# Reading the interface between a minibinder and an acetyltransferase

The target is an acetyltransferase from Pseudomonadota. The site of interest spans helices, strands and loops, and mixes nonpolar side chains with polar and charged ones.

Target sequence: MIHIRKSSKADTPALVEIWRASVLATHDFLSGDDFLEIEKLVAEQYLPNVEVWLIEDTGKPVGFMGMSAHHIDSLFIAPDQRGKGIGKQMITHAKTLGSPLTVDVNEQNLQGVGFYRHMGFVETGRSETDDQGRPYPLLHLRLTTDN

The starting minibinder has 80 residues: MSEEVRRLLREARRLERLFRRHQPRMSRWIRRRKREERRRGGRDYKTYAQLLSQLSFFLIMLRRFIYILEREAERERRRE

Computed backbone of the complex, before any changes:
């Protein structure tokens, strides 16, 4: 049974493990030092202090999505749960919150880029670095919903 | 929509765009200083690491403020 709810501080350990597993599976371009730096930010600052949309399967957290207005800050699905439509369900949920949706994805994260393109996102821009100046280019993507 | 909410939303969005435009350059400089301090065993390594984290967190909180203002603006529109 799939259920989407807002996270609480108590969820942080489980969400950090989802983040870690997902990033290790899809972000092999990150240096070890960069991975550790980002992990520290996510575990110590982001997840404890920001409510995210958490998706559960029969009470077990399997993914999460952080949003700022209509911008997707983060979307991570446990790797062993991919292929079950969980990412699509999260995008469907995001659409109920407003439009147009935007997201930035590492260009080198081919799985993530493919996912957003499959969902109908189109490229609107590109940055040569990530938000902290690391040499990991970002694609800026947008999904427009007509209504 | 109250003029106060509209003004705050406009200003907060402008600030968010400006910060996003410049954060990469600020972060690259801080990261370089952090690496230099680590290599030399310098006193300021932890300070640069904390600052780098705090810049990213600031953006997250600013976006939360924008979200709150957008909800308030939507609520006011429906009242009209």
């Amino acid at each position: 049974m799939i259920h989407i709810r807002k996270s609480s501080k108590a969820d942080t350990p489980a969400l950090v493990e989802i983040w870690r597993a997902s990033v290790l599976a899809t972000h092999d371009f990150l240096s070890g030092d960069d991975f550790l730096e980002i992990e520290k930010l996510v575990a110590e600052q982001y997840l404890p202090n920001v409510e995210v949309w958490l998706i559960e399967d029969t009470g077990k957290p399997v993914g999460f999505m952080g949003m700022s207005a209509h911008h997707i800050d983060s979307l991570f699905i446990a790797p062993d749960q991919r292929g079950k439509g969980i990412g699509k369900q999260m995008i469907t949920h995001a659409k109920t919150l407003g439009s147009p949706l935007t997201v930035d994805v590492n260009e080198q994260n081919l799985q993530g880029v493919g996912f957003y393109r499959h969902m109908g996102f189109v490229e609107t821009g590109r940055s040569e670095t990530d938000d902290q100046g690391r040499p990991y280019p970002l694609l800026h993507l947008r999904l427009t919903t007509d209504n | 929509m109250s003029e106060e909410v509209r003004r705050l939303l406009r200003e907060a969005r402008r600030l968010e765009r400006l910060f996003r435009r410049h954060q990469p350059r600020m972060s690259r400089w801080i990261r370089r200083r952090k690496r230099e301090e680590r290599r030399r065993g310098g006193r300021d390594y932890k300070t640069y690491a904390q600052l780098l984290s705090q810049l990213s967190f600031f953006l997250i909180m600013l976006r939360r403020f924008i979200y709150i203002l957008e909800r308030e603006a939507e609520r006011e529109r429906r009242r009209e």

Every structure and outcome here is computed rather than measured, so binding is only a model's prediction. Each mutant is compared with the working design, the best sequence up to that point.

## Along the binder's two helices

The starting design has no reliable pose on the target, so we cannot say what its residues touch. What happens with p.Arg28Met, in the binder's first helix?

The substitution is predicted to be neutral and is not kept. Trading a charge for a flexible nonpolar chain leaves the pose unresolved.

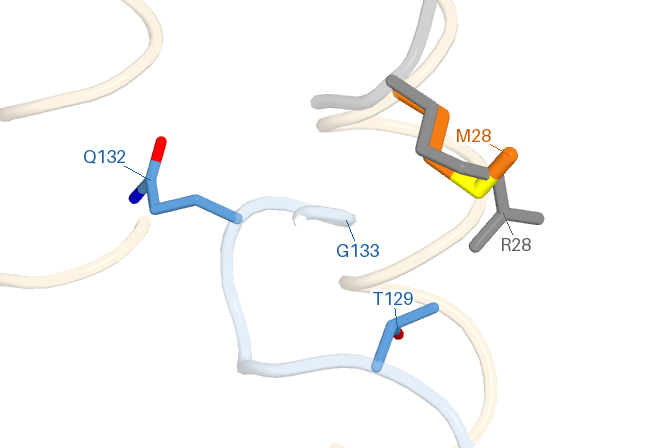
Binder p.Arg28Met is shown with the old side chain gray, the new one orange, and target Thr129, Gln132 and Gly133 blue. Each close-up shows one of several predicted models, with close polar atoms joined by dashes; some don't hold up in repeat predictions, and the text doesn't count them.

What if p.Arg31Gly removes a side chain altogether, one turn further along?

Predicted affinity is about the same, and the starting design stays. With neither version placed reliably, this says little about what binder Arg31 could do in an interface.

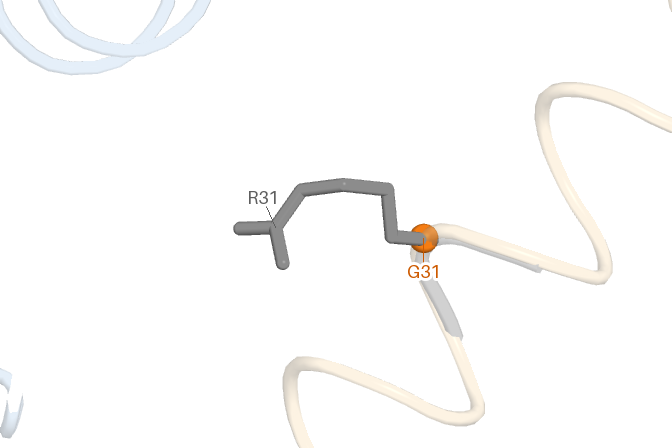
Binder p.Arg31Gly is shown in an overlay, with no target residue near enough to draw.

Binder Arg64, in the second helix, also has no assignable partners. How does p.Arg64Val fare?

This mutant is expected to be a weaker binder and is set aside. There is still no dependable pose, so contacts cannot explain the decline.

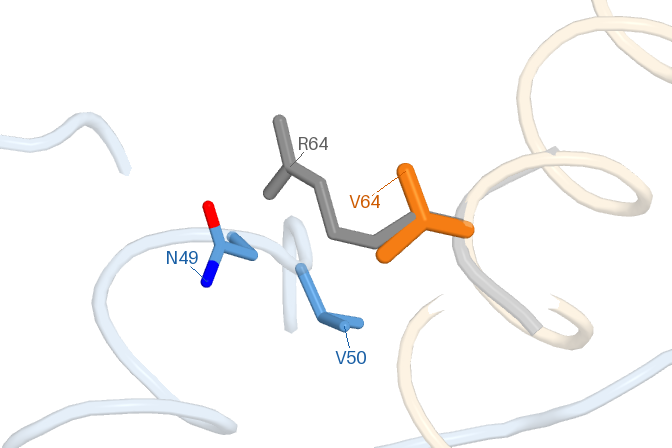
An overlay shows binder p.Arg64Val beside target Asn49 and Val50.

On the same unplaced helix, p.Leu52Ile moves a side-chain branch closer to the backbone. What would you expect?

Predicted affinity is far higher, and this becomes the working design. The binder now takes a defined pose, with its Ile52 against Glu37 on a target helix. The new shape may fit the glutamate's carbon stem better, though one contact hardly explains so large a change.

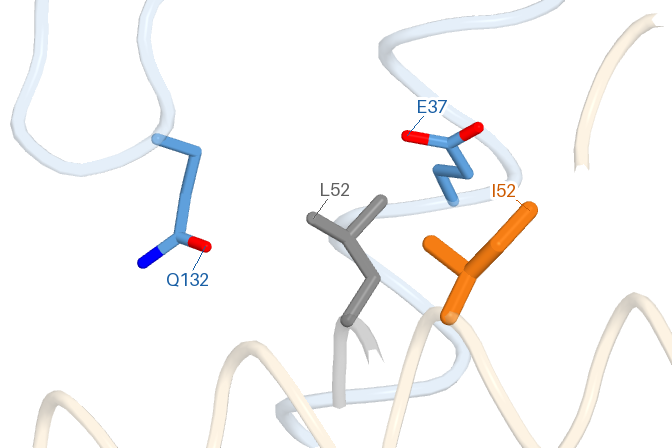
Binder p.Leu52Ile is shown with target Glu37 and Gln132.

## The face of the second helix

Binder Arg71, toward the end of this helix, lies against target Ala69 and His70. What does p.Arg71Ala do?

The mutant is predicted to bind more tightly, so Ala71 is carried forward with Ile52. The alanine only grazes target Ala69. Perhaps the long arginine costs more to accommodate than its contacts repay, while alanine also favors a helix.

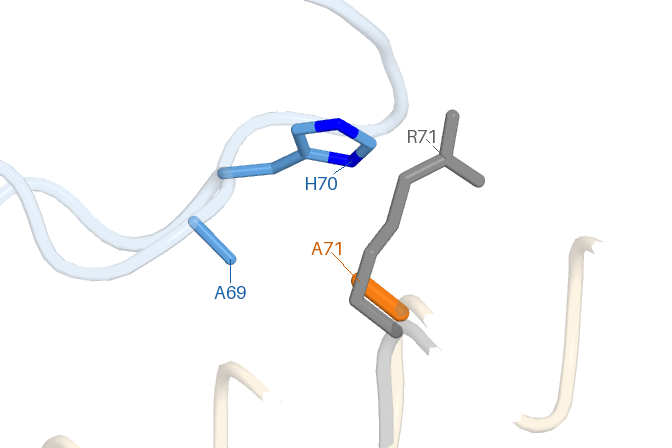
Binder p.Arg71Ala appears beside target Ala69 and His70.

Binder Arg63 rests against Asp131 in a target loop and forms a salt bridge with it. What follows from p.Arg63Tyr?

The substitution is predicted to be strongly deleterious, and Arg63 stays. The model can no longer place the binder reliably. Tyrosine has no positive charge to offer the aspartate, which suggests that this charge pair helps anchor the helix.

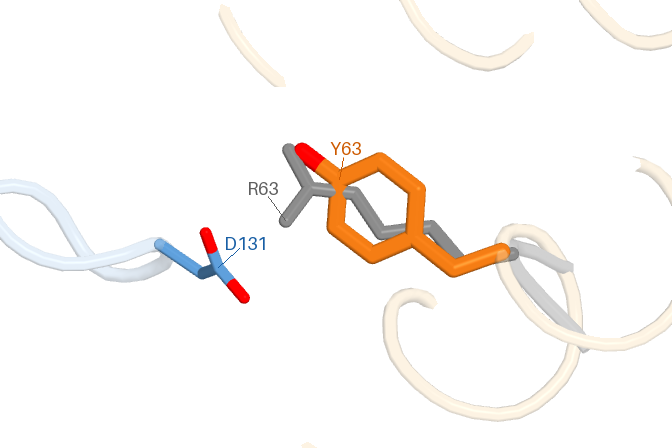
An overlay shows binder p.Arg63Tyr with target Asp131.

Binder Met61 touches target Val50. How does this nonpolar contact respond to p.Met61Phe?

Predicted affinity is much lower, so methionine remains. The phenylalanine finds no lasting partner, and binder Ala49 and Leu59 lose their respective contacts with target Lys40 and Asp131. A rigid ring probably cannot settle where the flexible methionine fits, and may shift the helix.

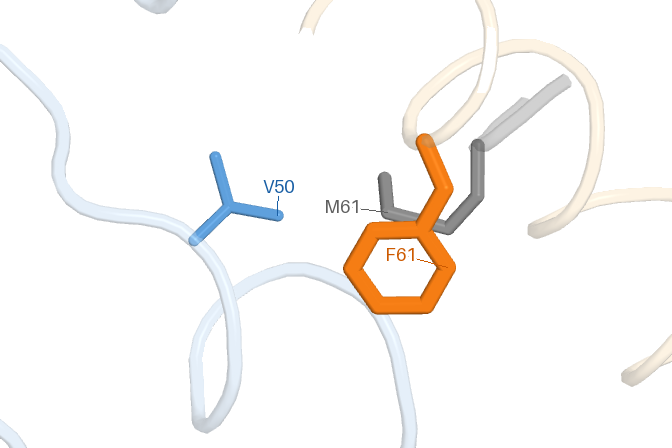
Binder p.Met61Phe is shown next to target Val50.

Binder Phe57 sits among target Leu41, Gln45, Tyr46, Asn49 and Val50. What happens when p.Phe57Ile exchanges its ring for a branched chain?

The mutant is expected to be a much weaker binder and is dropped. Ile57 reaches target Leu41 and Gln45 but misses the rest. Hydrophobicity alone seems insufficient for a patch that the broad ring can span.

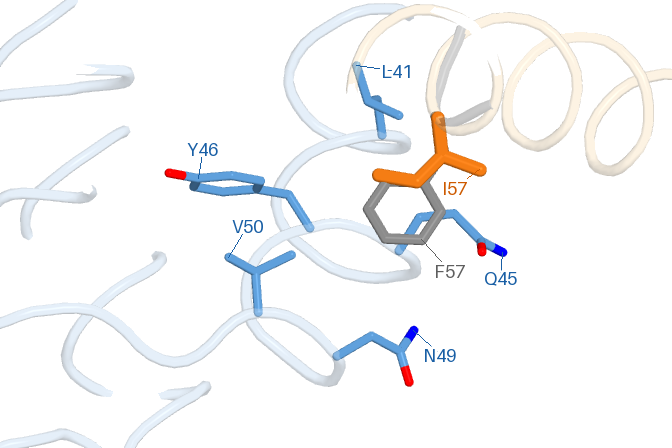
Binder p.Phe57Ile is shown with target Leu41, Gln45, Tyr46, Asn49 and Val50.

In the working design, binder Arg64 leans on Ser68 in a target strand. What about p.Arg64Gln, which is polar but uncharged?

It is predicted to bind more weakly, and arginine is retained. Gln64 still meets target Ser68, so that contact does not explain the difference. The missing charge or shorter reach may matter.

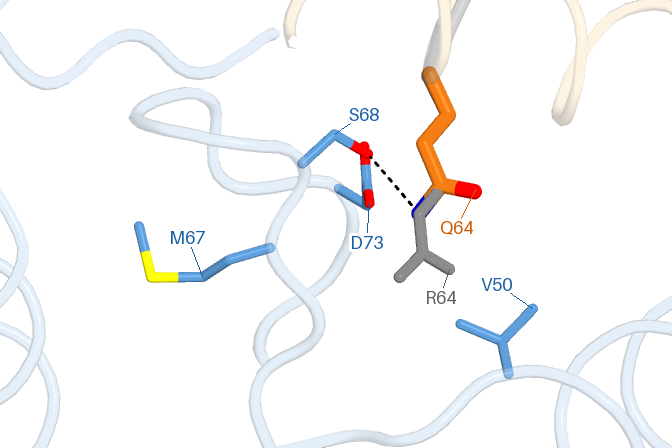
Binder p.Arg64Gln appears with target Val50, Met67, Ser68 and Asp73.

Return to binder Phe57 and its patch around target Leu41, Tyr46 and Val50. How does p.Phe57Leu compare with the working design?

Predicted affinity is lower, and Phe57 stays. Leu57 keeps only target Gln45, again suggesting that the ring's coverage matters. The contacts do not explain why leucine costs less than isoleucine.

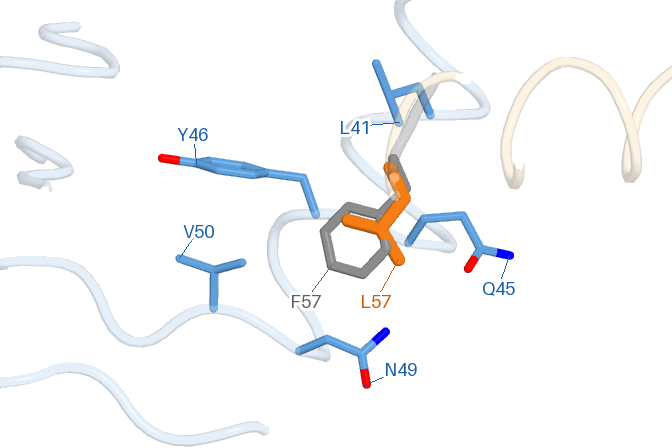
Binder p.Phe57Leu is shown among target Leu41, Gln45, Tyr46, Asn49 and Val50.

Another binder aromatic, Tyr67, lies over the target's strand residues Ser68 and His71. What is your guess for p.Tyr67Arg?

The substitution is predicted to be neutral and is not adopted. Arg67 touches the same residues, so a ring appears unnecessary here. Elsewhere, binder Ile52 parts from target Glu37 and binder Leu59 from target Asp131, with no evident net cost.

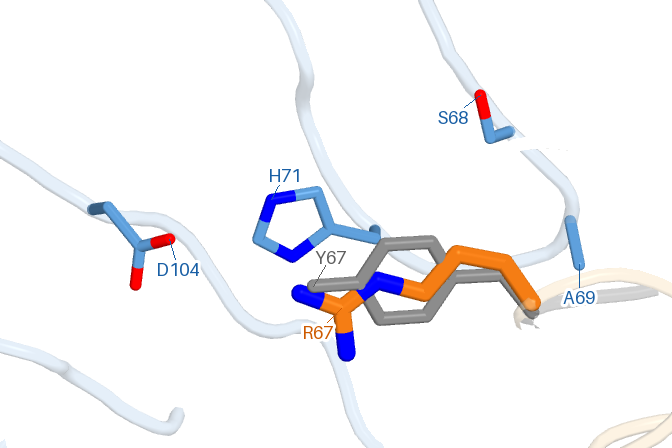
Binder p.Tyr67Arg is shown with target Ser68, Ala69, His71 and Asp104.

## The face of the first helix

Binder Arg31 forms a salt bridge with target Glu37, but also sits near the like charge of target Arg134. Which way does p.Arg31Tyr tip the balance?

The mutant is predicted to bind far more weakly and is discarded. Its pose becomes uncertain, suggesting that the salt bridge outweighs the repulsion. Glycine was presumably tolerated here earlier because there was no settled interface to lose.

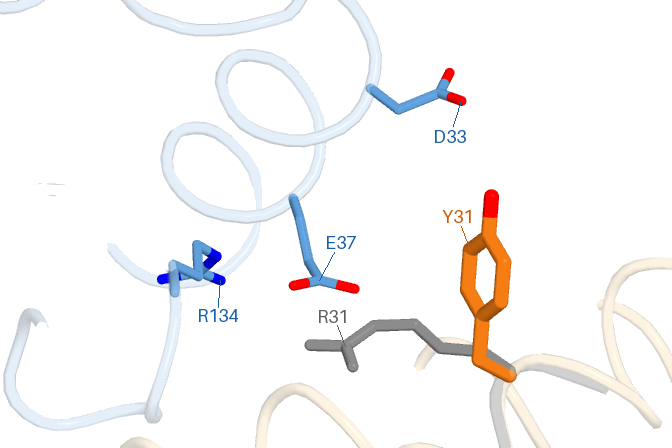
An overlay shows binder p.Arg31Tyr with target Asp33, Glu37 and Arg134.

One turn away, binder Ser27 has no consistent contact with the target. What comes of p.Ser27Leu?

The substitution is predicted to be beneficial and joins the working design. Leu27 rests against Gln132 in a target loop, while binder Gln23 and Ser56 lose their hydrogen bonds to that residue. The added packing plausibly outweighs bonds for which water can compete.

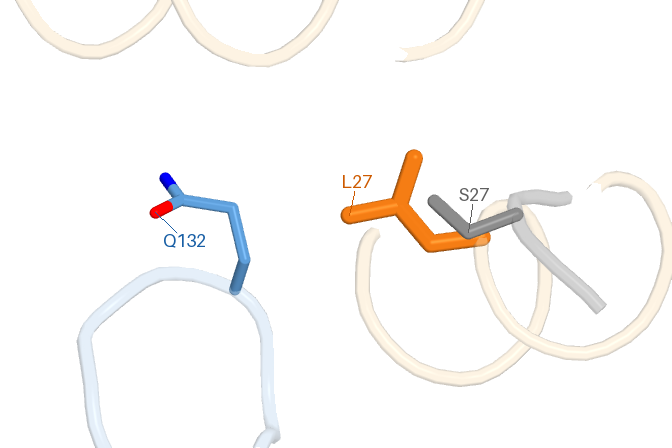
Binder p.Ser27Leu appears beside target Gln132.

## Around target Ser68 and Asp33

Binder Tyr67 still covers target Ser68 and His71. What if p.Tyr67Asn puts a small amide there?

Predicted affinity is essentially unchanged, and tyrosine stays. Asn67 touches target Ser68 and hydrogen-bonds to it but no longer reaches His71, while binder Arg20 gains a salt bridge with target Asp131. These changes may offset one another.

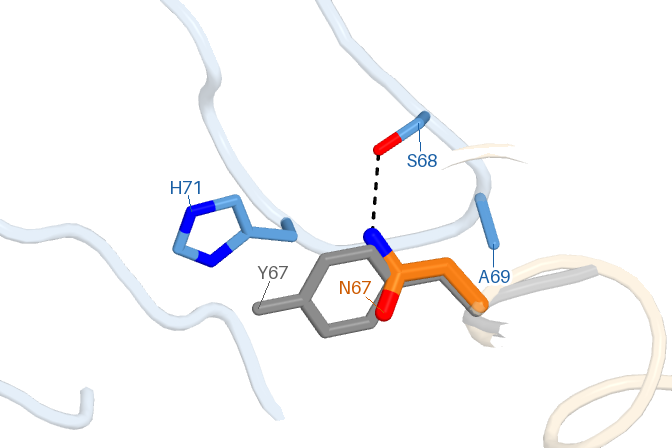
Binder p.Tyr67Asn is shown with target Ser68, Ala69 and His71.

On the first helix, binder Arg38 makes a salt bridge with target Asp33. How does p.Arg38Tyr turn out?

It is predicted to be neutral, leaving the working design as it is. Tyr38 has no stable target contact, but binder Arg63 gains a salt bridge with target Asp104. Either the original pair contributes little or the new one compensates.

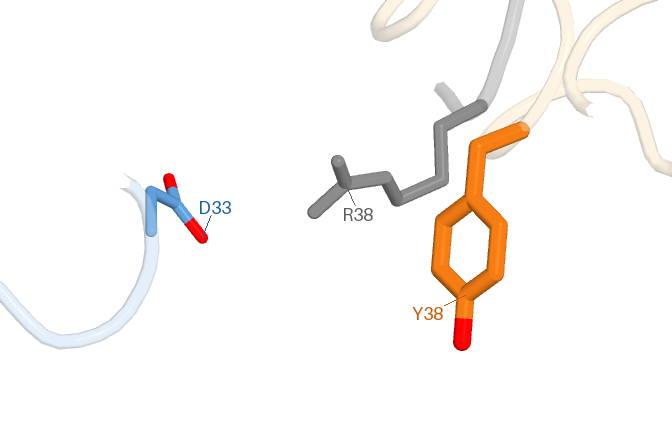
Binder p.Arg38Tyr is shown near target Asp33.

Back on the second helix, binder Arg64 now pairs with the charge of target Asp73 as well as touching Ser68. What does p.Arg64Asn bring?

This mutant is expected to be a weaker binder and is not kept. Asn64 stays against target Ser68 and adds a hydrogen bond to it, but the salt bridge is gone. Valine, glutamine and asparagine all lack arginine's length and charge, a plausible common cause.

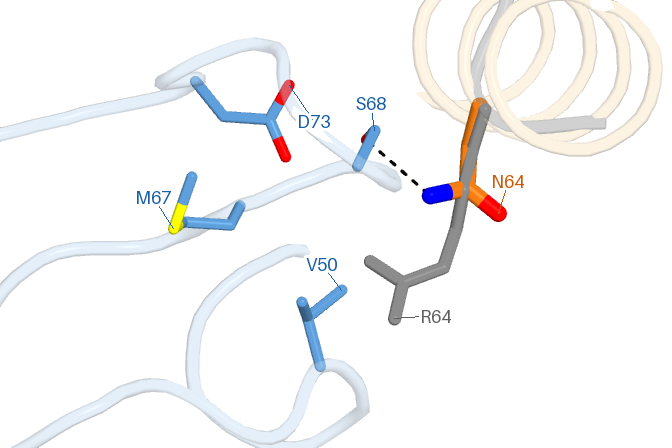
Binder p.Arg64Asn appears with target Val50, Met67, Ser68 and Asp73.

A turn further on, binder Ile68 just brushes target Ala69. What is the effect of removing one carbon with p.Ile68Val?

The mutant is predicted to bind about as tightly, and Ile68 remains. Valine makes the same glancing contact, so the extra carbon probably contributes little.

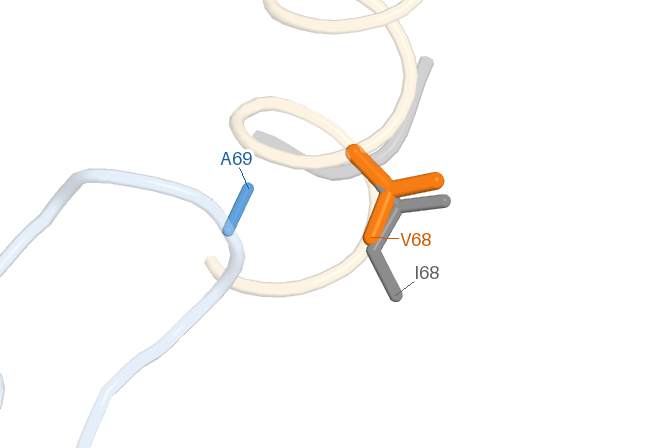
Binder p.Ile68Val is shown beside target Ala69.

## The whole interface

The best design combines p.Leu52Ile, p.Arg71Ala and p.Ser27Leu. Its predicted affinity is far higher than that of the start, and its interface is modelled with confidence.

Final sequence: MSEEVRRLLREARRLERLFRRHQPRMLRWIRRRKREERRRGGRDYKTYAQLISQLSFFLIMLRRFIYILEAEAERERRRE

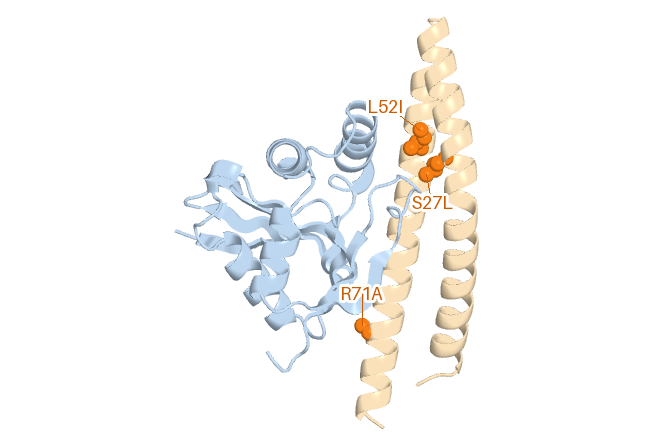
The final complex shows the target in pale blue and the binder in pale orange, with side chains that differ from the start as orange spheres.

What does this target want from a binder? The predictions favor a nonpolar face on the second helix, with a broad aromatic at position 57 spanning target Leu41, Gln45, Tyr46, Asn49 and Val50, and a flexible methionine at 61 against Val50. Binder Ile60 also meets target Leu41, though its importance is untested. Isoleucine is strongly preferred to leucine at 52, leucine to serine at 27 beside target Gln132, and alanine to arginine at 71.

Around that face, the predictions favor binder arginines at 31, 63 and 64, paired with target Glu37, Asp131 and Asp73 respectively. Binder positions 38, 67 and 68 tolerate the substitutions tried. The changes to avoid, as modelled, are replacing those three arginines with uncharged residues, shrinking Phe57 to an aliphatic chain, and putting a rigid ring in place of Met61.